# Side-chain swaps in a minibinder against RimO

An exposed loop proline marks this site on the MTTase N-terminal domain of Thermus thermophilus RimO, the methylthiotransferase of ribosomal protein uS12. The starting 83-residue minibinder surrounds it with hydrophobic side chains and also reaches nearby helices and a strand.

Target sequence: AKIGFVSLGCPKALVDSEQILSRLKALGYETSPSYEEAELVIVNTCGFINEAVEESLEVIGEALKENGKVVVTGCLGARPEKIRERHPQVLAITGPGEVERVLEAVQVVLP

Starting binder: GLSEEELRKIFYKVFKKEFKDVPNGTEIVDEMFKEVDFKELIRAMRRLKKNEGLIKPTERRKKFYKAMDKALDIADEILEAAQ

Computed backbone of the complex, before any changes:
């Protein structure tokens, strides 16, 4: 199964992104270079400033429009209410450093 | 190797220069690296370079990634010079 991964470039998000990708590859998942080819998209968000919050919300919306199956993690995920208000259809929202919870969500969606 | 404080100074200097023309650039850089473990960040960056699995960054992200690469290069040059 192919997974799309968007990392929004905050330093903390990069650390989590590497851990998540390494674990997904060890479990046999492949990565996708596009939303269209992915069966699930993970968006690893930044929330350190208002511009990053708005960009994260925009990228989540783009992924939902292009794919429909979105798991959110990262700094903005620690404030899930902002995400749920704008994008109630995300499959899961996790906070920074919650690598195991991201993996659990992926395995529920893509057995 | 380089201490966390030495790495912090390298990353801050590079990013503050790269974000010089961005409105609130100094505050953005300060918040960006708040509570960051730089050795862990460098390890993650190096491993991610081996993987081409990310959906490619938007135009907004190019400045960030360019600054990250510059900071890594500087850190590597300092370590090599200290041999």

All structures and effects here come from computational prediction, and none has been confirmed by experiment. Each mutant is built on and compared with the current lead, initially the starting binder.

## F33V

Binder Phe33 rests on that proline, target Pro11. F33V is expected to leave affinity about the same and is not kept. Valine makes no steady target contact, suggesting that this contact with the proline is dispensable.

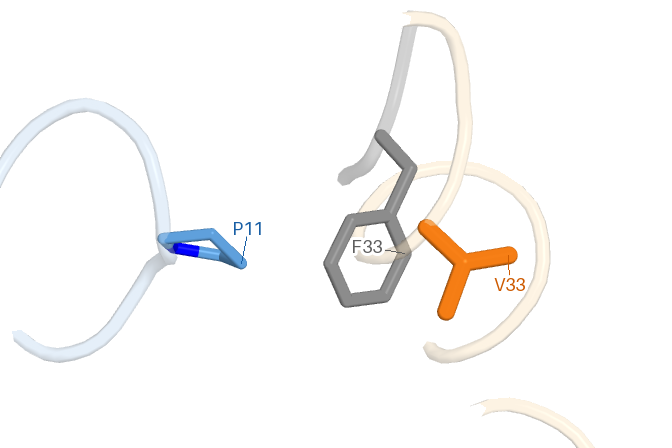
F33V beside target Pro11, with the old side chain gray, the new one orange and the target blue. These views use one predicted model apiece and draw its polar contacts as dashes; only those that persist from model to model count as bonds in the text.

## M32V and L54Q

Binder Met32 touches target Pro11 and Phe48, and Leu54 touches target Phe5 and Leu21. The predicted effect of M32V with L54Q is neutral, so the current lead stays. Valine retains both partners and glutamine retains Leu21, which may explain the tolerance.

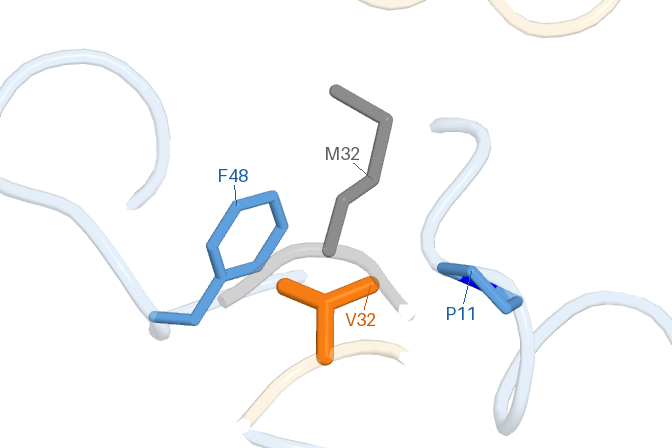
M32V with target Pro11 and Phe48.

## E31Q and R47Y

Binder Glu31 lies against target Phe48, while Arg47 forms a salt bridge with target Glu18. With E31Q and R47Y the modelled interface improves, and this mutant becomes the current lead. Gln31 keeps its partner, Tyr47 spreads across target Glu18, Leu21 and Ser22, and binder Arg43 takes over the salt bridge. The ring plausibly helps by covering more of the target helix, although neither swap is tested alone.

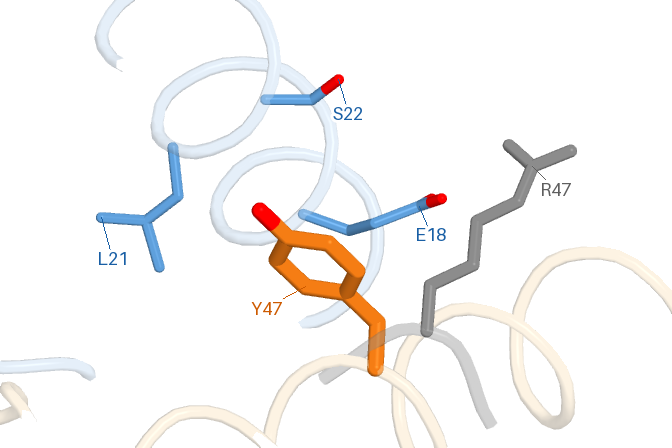
R47Y with target Glu18, Leu21 and Ser22.

## I55F and T58N

In a binder loop, Ile55 touches target Gly4, Val6 and Pro33 through Tyr35 and forms a backbone hydrogen bond with target Phe5. Thr58 hydrogen-bonds to target Glu55. I55F with T58N makes little predicted difference and is dropped. Phenylalanine loses the backbone bond and some packing, perhaps offset by new hydrogen bonds, including one from Asn58 to target Glu58.

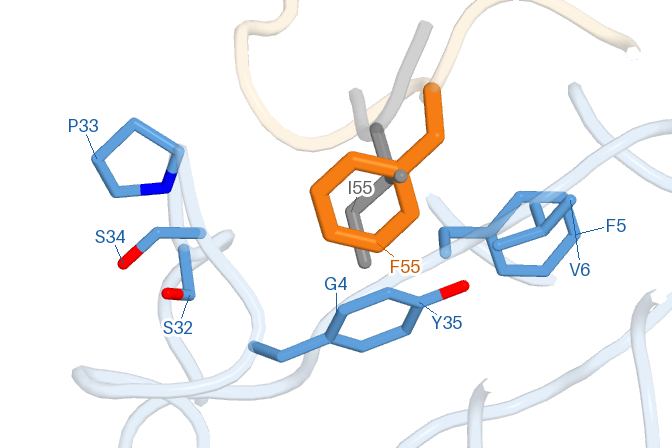
I55F with target Phe5, Val6, Ser34 and Tyr35.

## N24Y and N51E

Binder Asn24 has no steady target contact, and Asn51 only grazes target Leu21 and Thr31. Together, N24Y and N51E are expected to enhance affinity, and both are carried forward. Tyr24 reaches from its loop to target Ile49 and hydrogen-bonds to target Glu51. The binder's own Glu51 forms a salt bridge with target Lys25 and a hydrogen bond with target Thr31. Either newly engaged position could supply the gain.

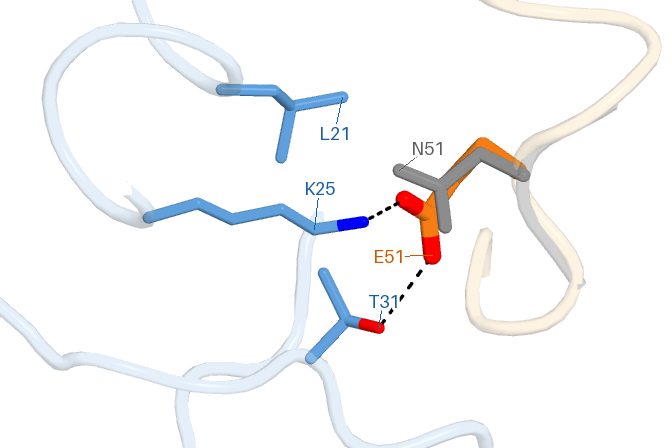
N51E with target Leu21, Lys25 and Thr31.

## I55L and K56Q

Binder Ile55 sits against the target strand around Phe5, while Lys56 has no steady partner. I55L with K56Q is probably a weaker binder in the prediction and is set aside. Leucine preserves isoleucine's contacts and Gln56 adds none, so the local contacts offer no explanation, though packing on target Pro11 and Phe48 thins elsewhere.

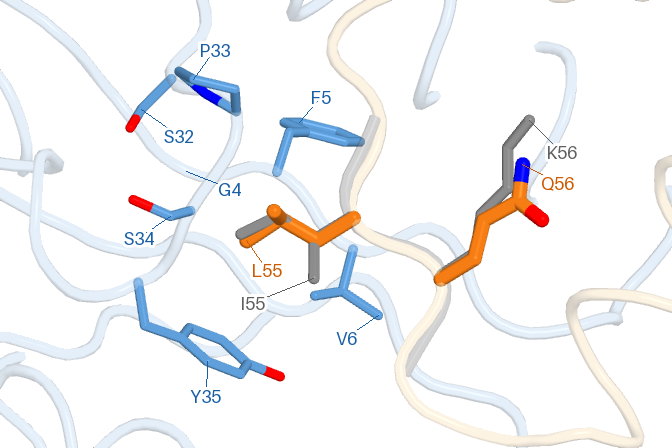
I55L and K56Q with target Gly4 to Val6 and Ser32 to Tyr35.

## G53M, R60Y and R61W

Binder Gly53 skims target Thr31 through Pro33. In helix 4, Arg60 and Arg61 touch target Glu55, and Arg61 also meets target Leu8. The modelled interface deteriorates with G53M, R60Y and R61W, and none is kept. Met53 reaches target Lys25 and both rings find additional partners, but binder Tyr24 loses its packing on target Ile49 and its hydrogen bond. The added bulk may displace more useful contacts.

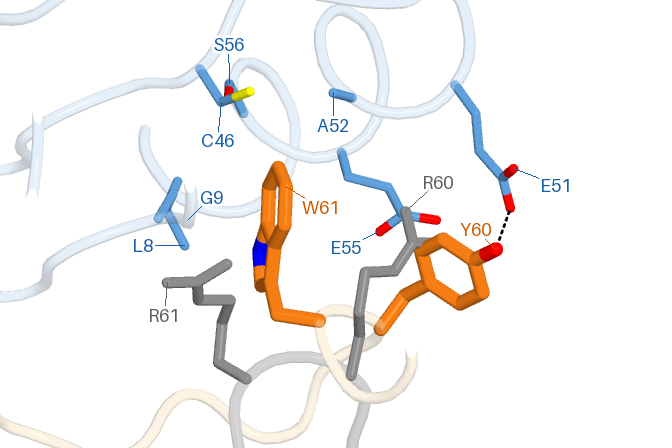
R61W and R60Y with target Leu8, Cys46, Glu51 and Glu55.

## I55L, R61M and I74E

Binder Ile55 lies along the target strand, Arg61 touches target Leu8 and Glu55, and Ile74 has no steady target contact. The predicted effect of I55L, R61M and I74E is strongly negative, so the current lead stands. Leu55 keeps the backbone bond, Met61 meets target Ser7 and Gly9, and Glu74 stays off the interface. A charge at this hydrophobic position in helix 4 may disturb the binder's own packing.

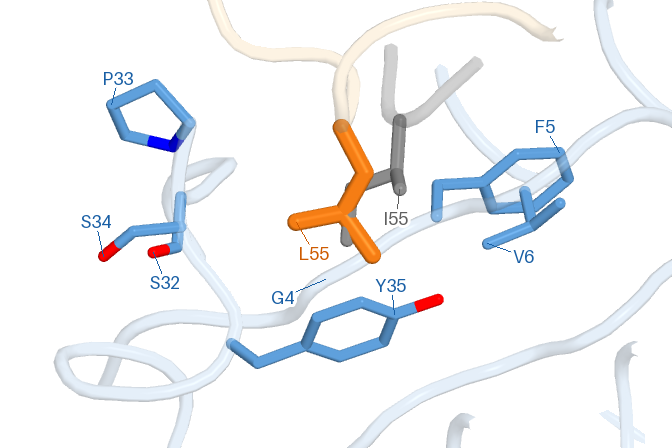
I55L with target Gly4, Phe5, Val6 and Tyr35.

## K39R

Binder Lys39, in helix 3, makes no lasting contact with the target. K39R leaves predicted affinity essentially unchanged and is not adopted. Arginine keeps the charge and likewise finds no partner.

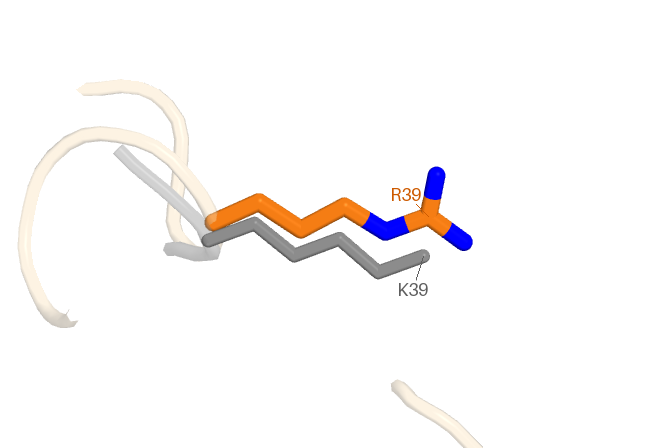
K39R, with no target residue close enough to draw.

## Y47R and E51N

Binder Tyr47 covers target Glu18, Leu21 and Ser22, while binder Glu51 engages target Lys25 and Thr31. Y47R and E51N, which restore the starting residues, are expected to reduce affinity sharply and are discarded. Arg47 pairs with Glu18 but reaches no further, and Asn51 loses the salt bridge and hydrogen bond. The hold on this target helix appears important, though the two losses cannot be separated.

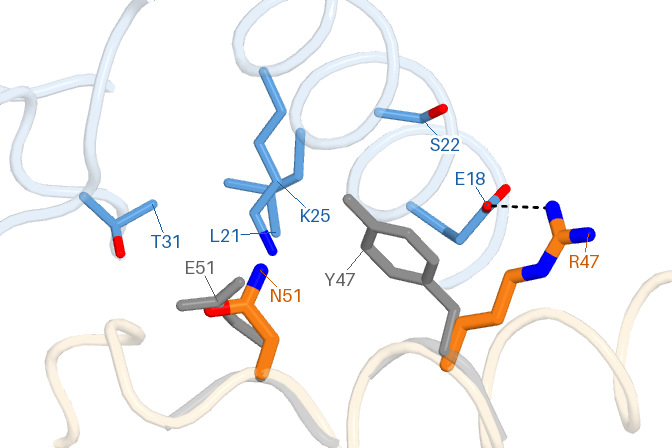
Y47R and E51N with target Glu18, Leu21, Ser22, Lys25 and Thr31.

## Q31M, G53I and R61K

Binder Gln31 touches target Pro11 and Phe48, Gly53 brushes the target loop around Ser32, and Arg61 meets target Leu8 and Glu55. The mutant carrying Q31M, G53I and R61K is expected to be a weaker binder and is dropped. Met31 and Lys61 keep those partners and Ile53 reaches target Leu21, but binder Glu51 loses its salt bridge. Replacing the flexible glycine may reshape the loop beside it.

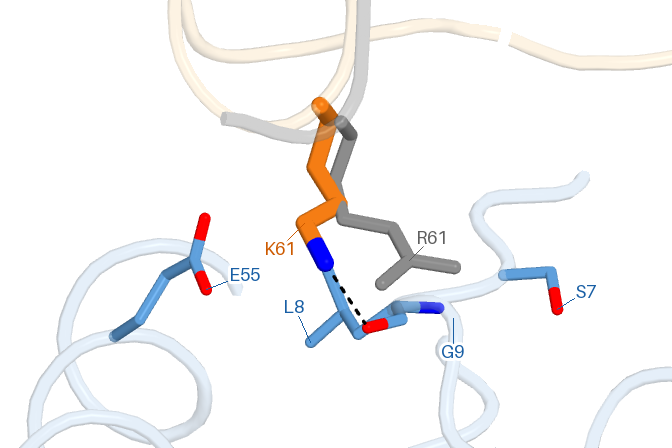
R61K with target Ser7, Leu8, Gly9 and Glu55.

## E51N and R61S

Binder Glu51 bonds to target Lys25 and Thr31, and Arg61 spans target Leu8 and Glu55. For E51N with R61S the predicted effect is negative, and the current lead remains. Asn51 hardly reaches Lys25, and Ser61 retains only Leu8. The missing charge pair is a plausible cause, though binder Tyr24 also loses contacts.

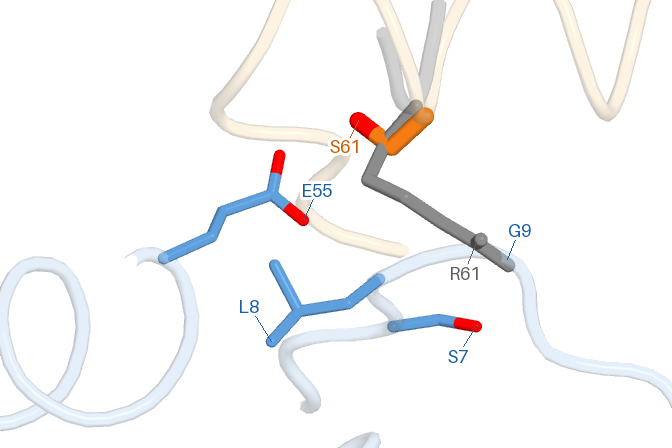
R61S with target Ser7, Leu8, Gly9 and Glu55.

## Q31E, Y47R and R61E

Binder Gln31 contacts target Pro11 and Phe48, Tyr47 lies along the target helix at Leu21, and Arg61 touches target Leu8 and Glu55. Q31E, Y47R and R61E are expected to reduce affinity and are not kept. Glu31 gives up Pro11, Arg47 holds only target Glu18, and Glu61 leaves Glu55. Lost aromatic packing and repulsion between the last two glutamates could both contribute.

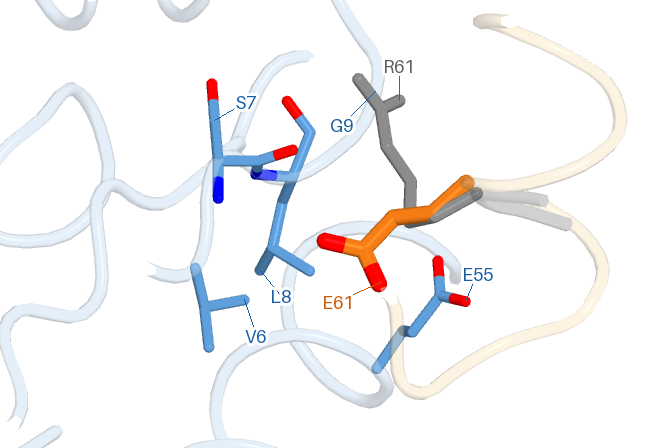
R61E with target Val6 to Gly9 and Glu55.

## F19L, I55L and R61M

Binder Phe19, in helix 1, has no steady target contact, Ile55 adjoins the target strand, and Arg61 meets target Leu8 and Glu55. The modelled interface improves slightly with F19L, I55L and R61M, making this the current lead. Leu19 stays off the interface, Leu55 preserves its predecessor's contacts, and Met61 finds suitably nonpolar partners in target Val6 and Leu8. Binder Tyr24 shifts its hydrogen bond to target Glu55. The same swaps at 55 and 61 fared far worse alongside I74E, which points to that glutamate as the earlier problem, although F19L may also help here.

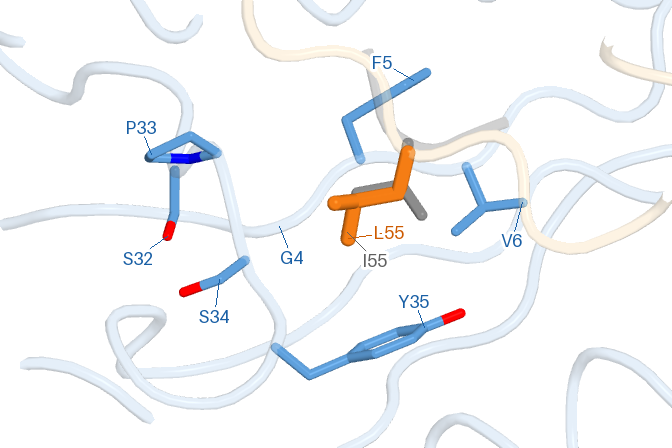
I55L with target Phe5, Val6, Pro33 and Tyr35.

## E40F and L54N

Binder Glu40 grazes target Val15, and Leu54 rests on target Phe5. With E40F and L54N, the mutant is expected to be a much weaker binder and is discarded. Phe40 still scarcely reaches Val15, Asn54 moves to target Val6 and Ser7, and binder Tyr24 loses contacts. Glutamine was tolerated at 54 earlier, so a shifted fit seems a likelier cause than polarity alone.

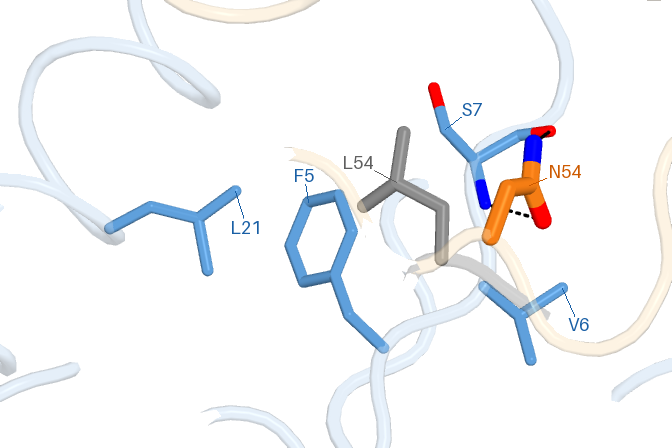
L54N with target Phe5, Val6, Ser7 and Leu21.

## M32Y, R43N and R60L

Binder Met32 touches target Pro11, while Arg43 and Arg60 form salt bridges with target Glu18 and Glu55, respectively. Under M32Y, R43N and R60L the modelled interface deteriorates greatly, so the current lead stays. Tyr32 covers target Gly9 through Pro11, but both salt bridges vanish, along with Arg60's hydrogen bond to the target Leu8 backbone. The extra packing probably cannot replace these polar links.

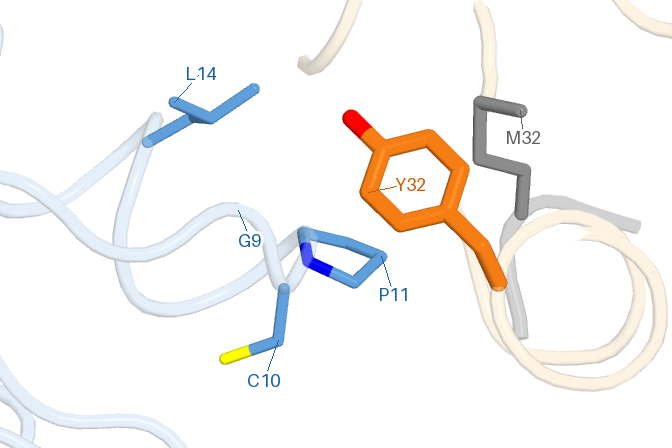
M32Y with target Gly9, Cys10, Pro11 and Leu14, the old binder overlaid on the new pose.

## E40I and A75M

Binder Glu40 only brushes target Val15, and Ala75 has no steady target contact. The predicted effect of E40I with A75M is slightly positive, and both swaps are kept. Ile40 settles against Val15, a hydrophobic match that may explain the gain. Met75 remains off the interface but could act indirectly.

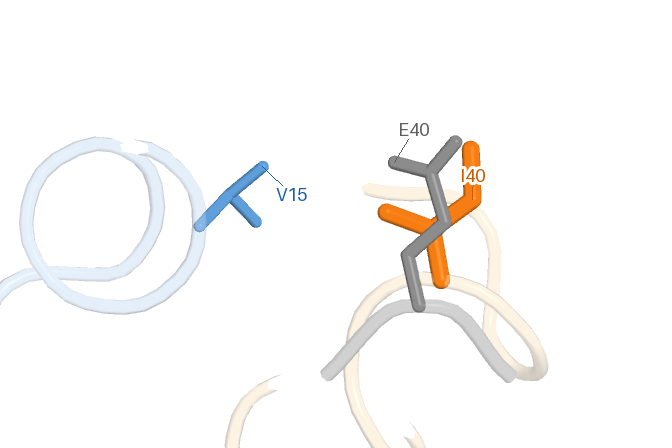
E40I with target Val15.

## E52K

Binder Glu52, in a loop, has no steady partner on the target. E52K is expected to enhance affinity slightly and is carried forward. Lysine finds no partner either, so the contacts do not explain the gain.

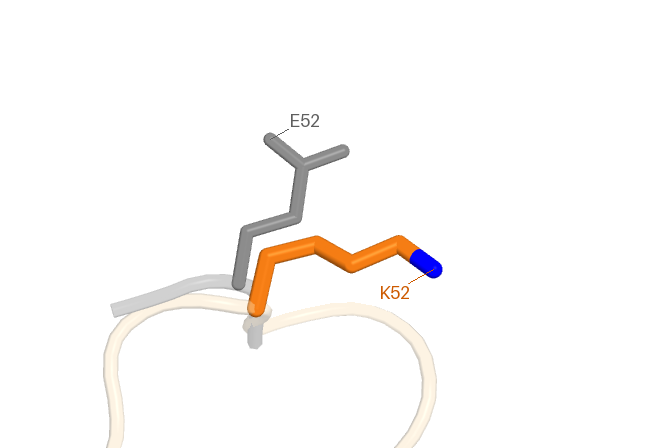
E52K, with no target residue close enough to draw.

## The resulting design

The best design overall combines F19L, N24Y, E31Q, E40I, R47Y, N51E, E52K, I55L, R61M and A75M. Its interface is confidently modelled, and it is expected to be a much stronger binder than the start.

Final binder: GLSEEELRKIFYKVFKKELKDVPYGTEIVDQMFKEVDFKILIRAMRYLKKEKGLLKPTERMKKFYKAMDKALDIMDEILEAAQ

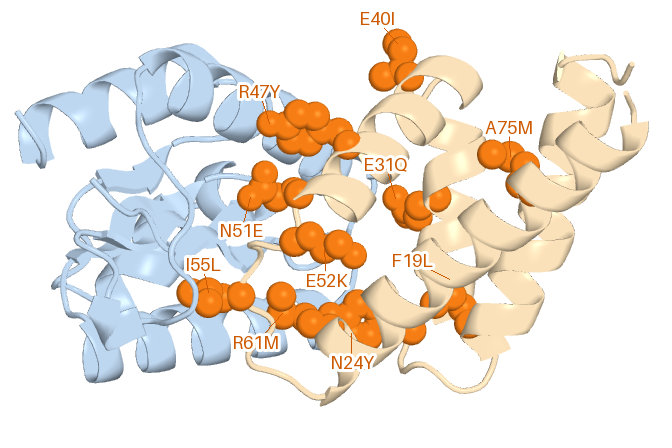
The final complex, with the target pale blue, the binder pale orange and changed side chains as orange spheres.

## What the predictions favor

The clearest preference lies along the target helix from Glu18 to Lys25: an aromatic ring at binder position 47 and an acidic side chain at 51. Every mutant that reverses either fares worse, though always alongside other swaps. The favored designs also place tyrosine at 24 against target Ile49 and Glu51, and arginines at 43 and 60 opposite target Glu18 and Glu55.

Moderately sized nonpolar side chains supply much of the remaining modelled interface: binder 32 on target Pro11, 40 on Val15, 54 on Phe5, 55 on Val6 and Tyr35, and 61 on Leu8. On the evidence of combined swaps, the predictions disfavor removing both arginine salt bridges, crowding binder positions 60 and 61 with rings, replacing binder Gly53 with a bulky residue, or putting a negative charge at binder position 74.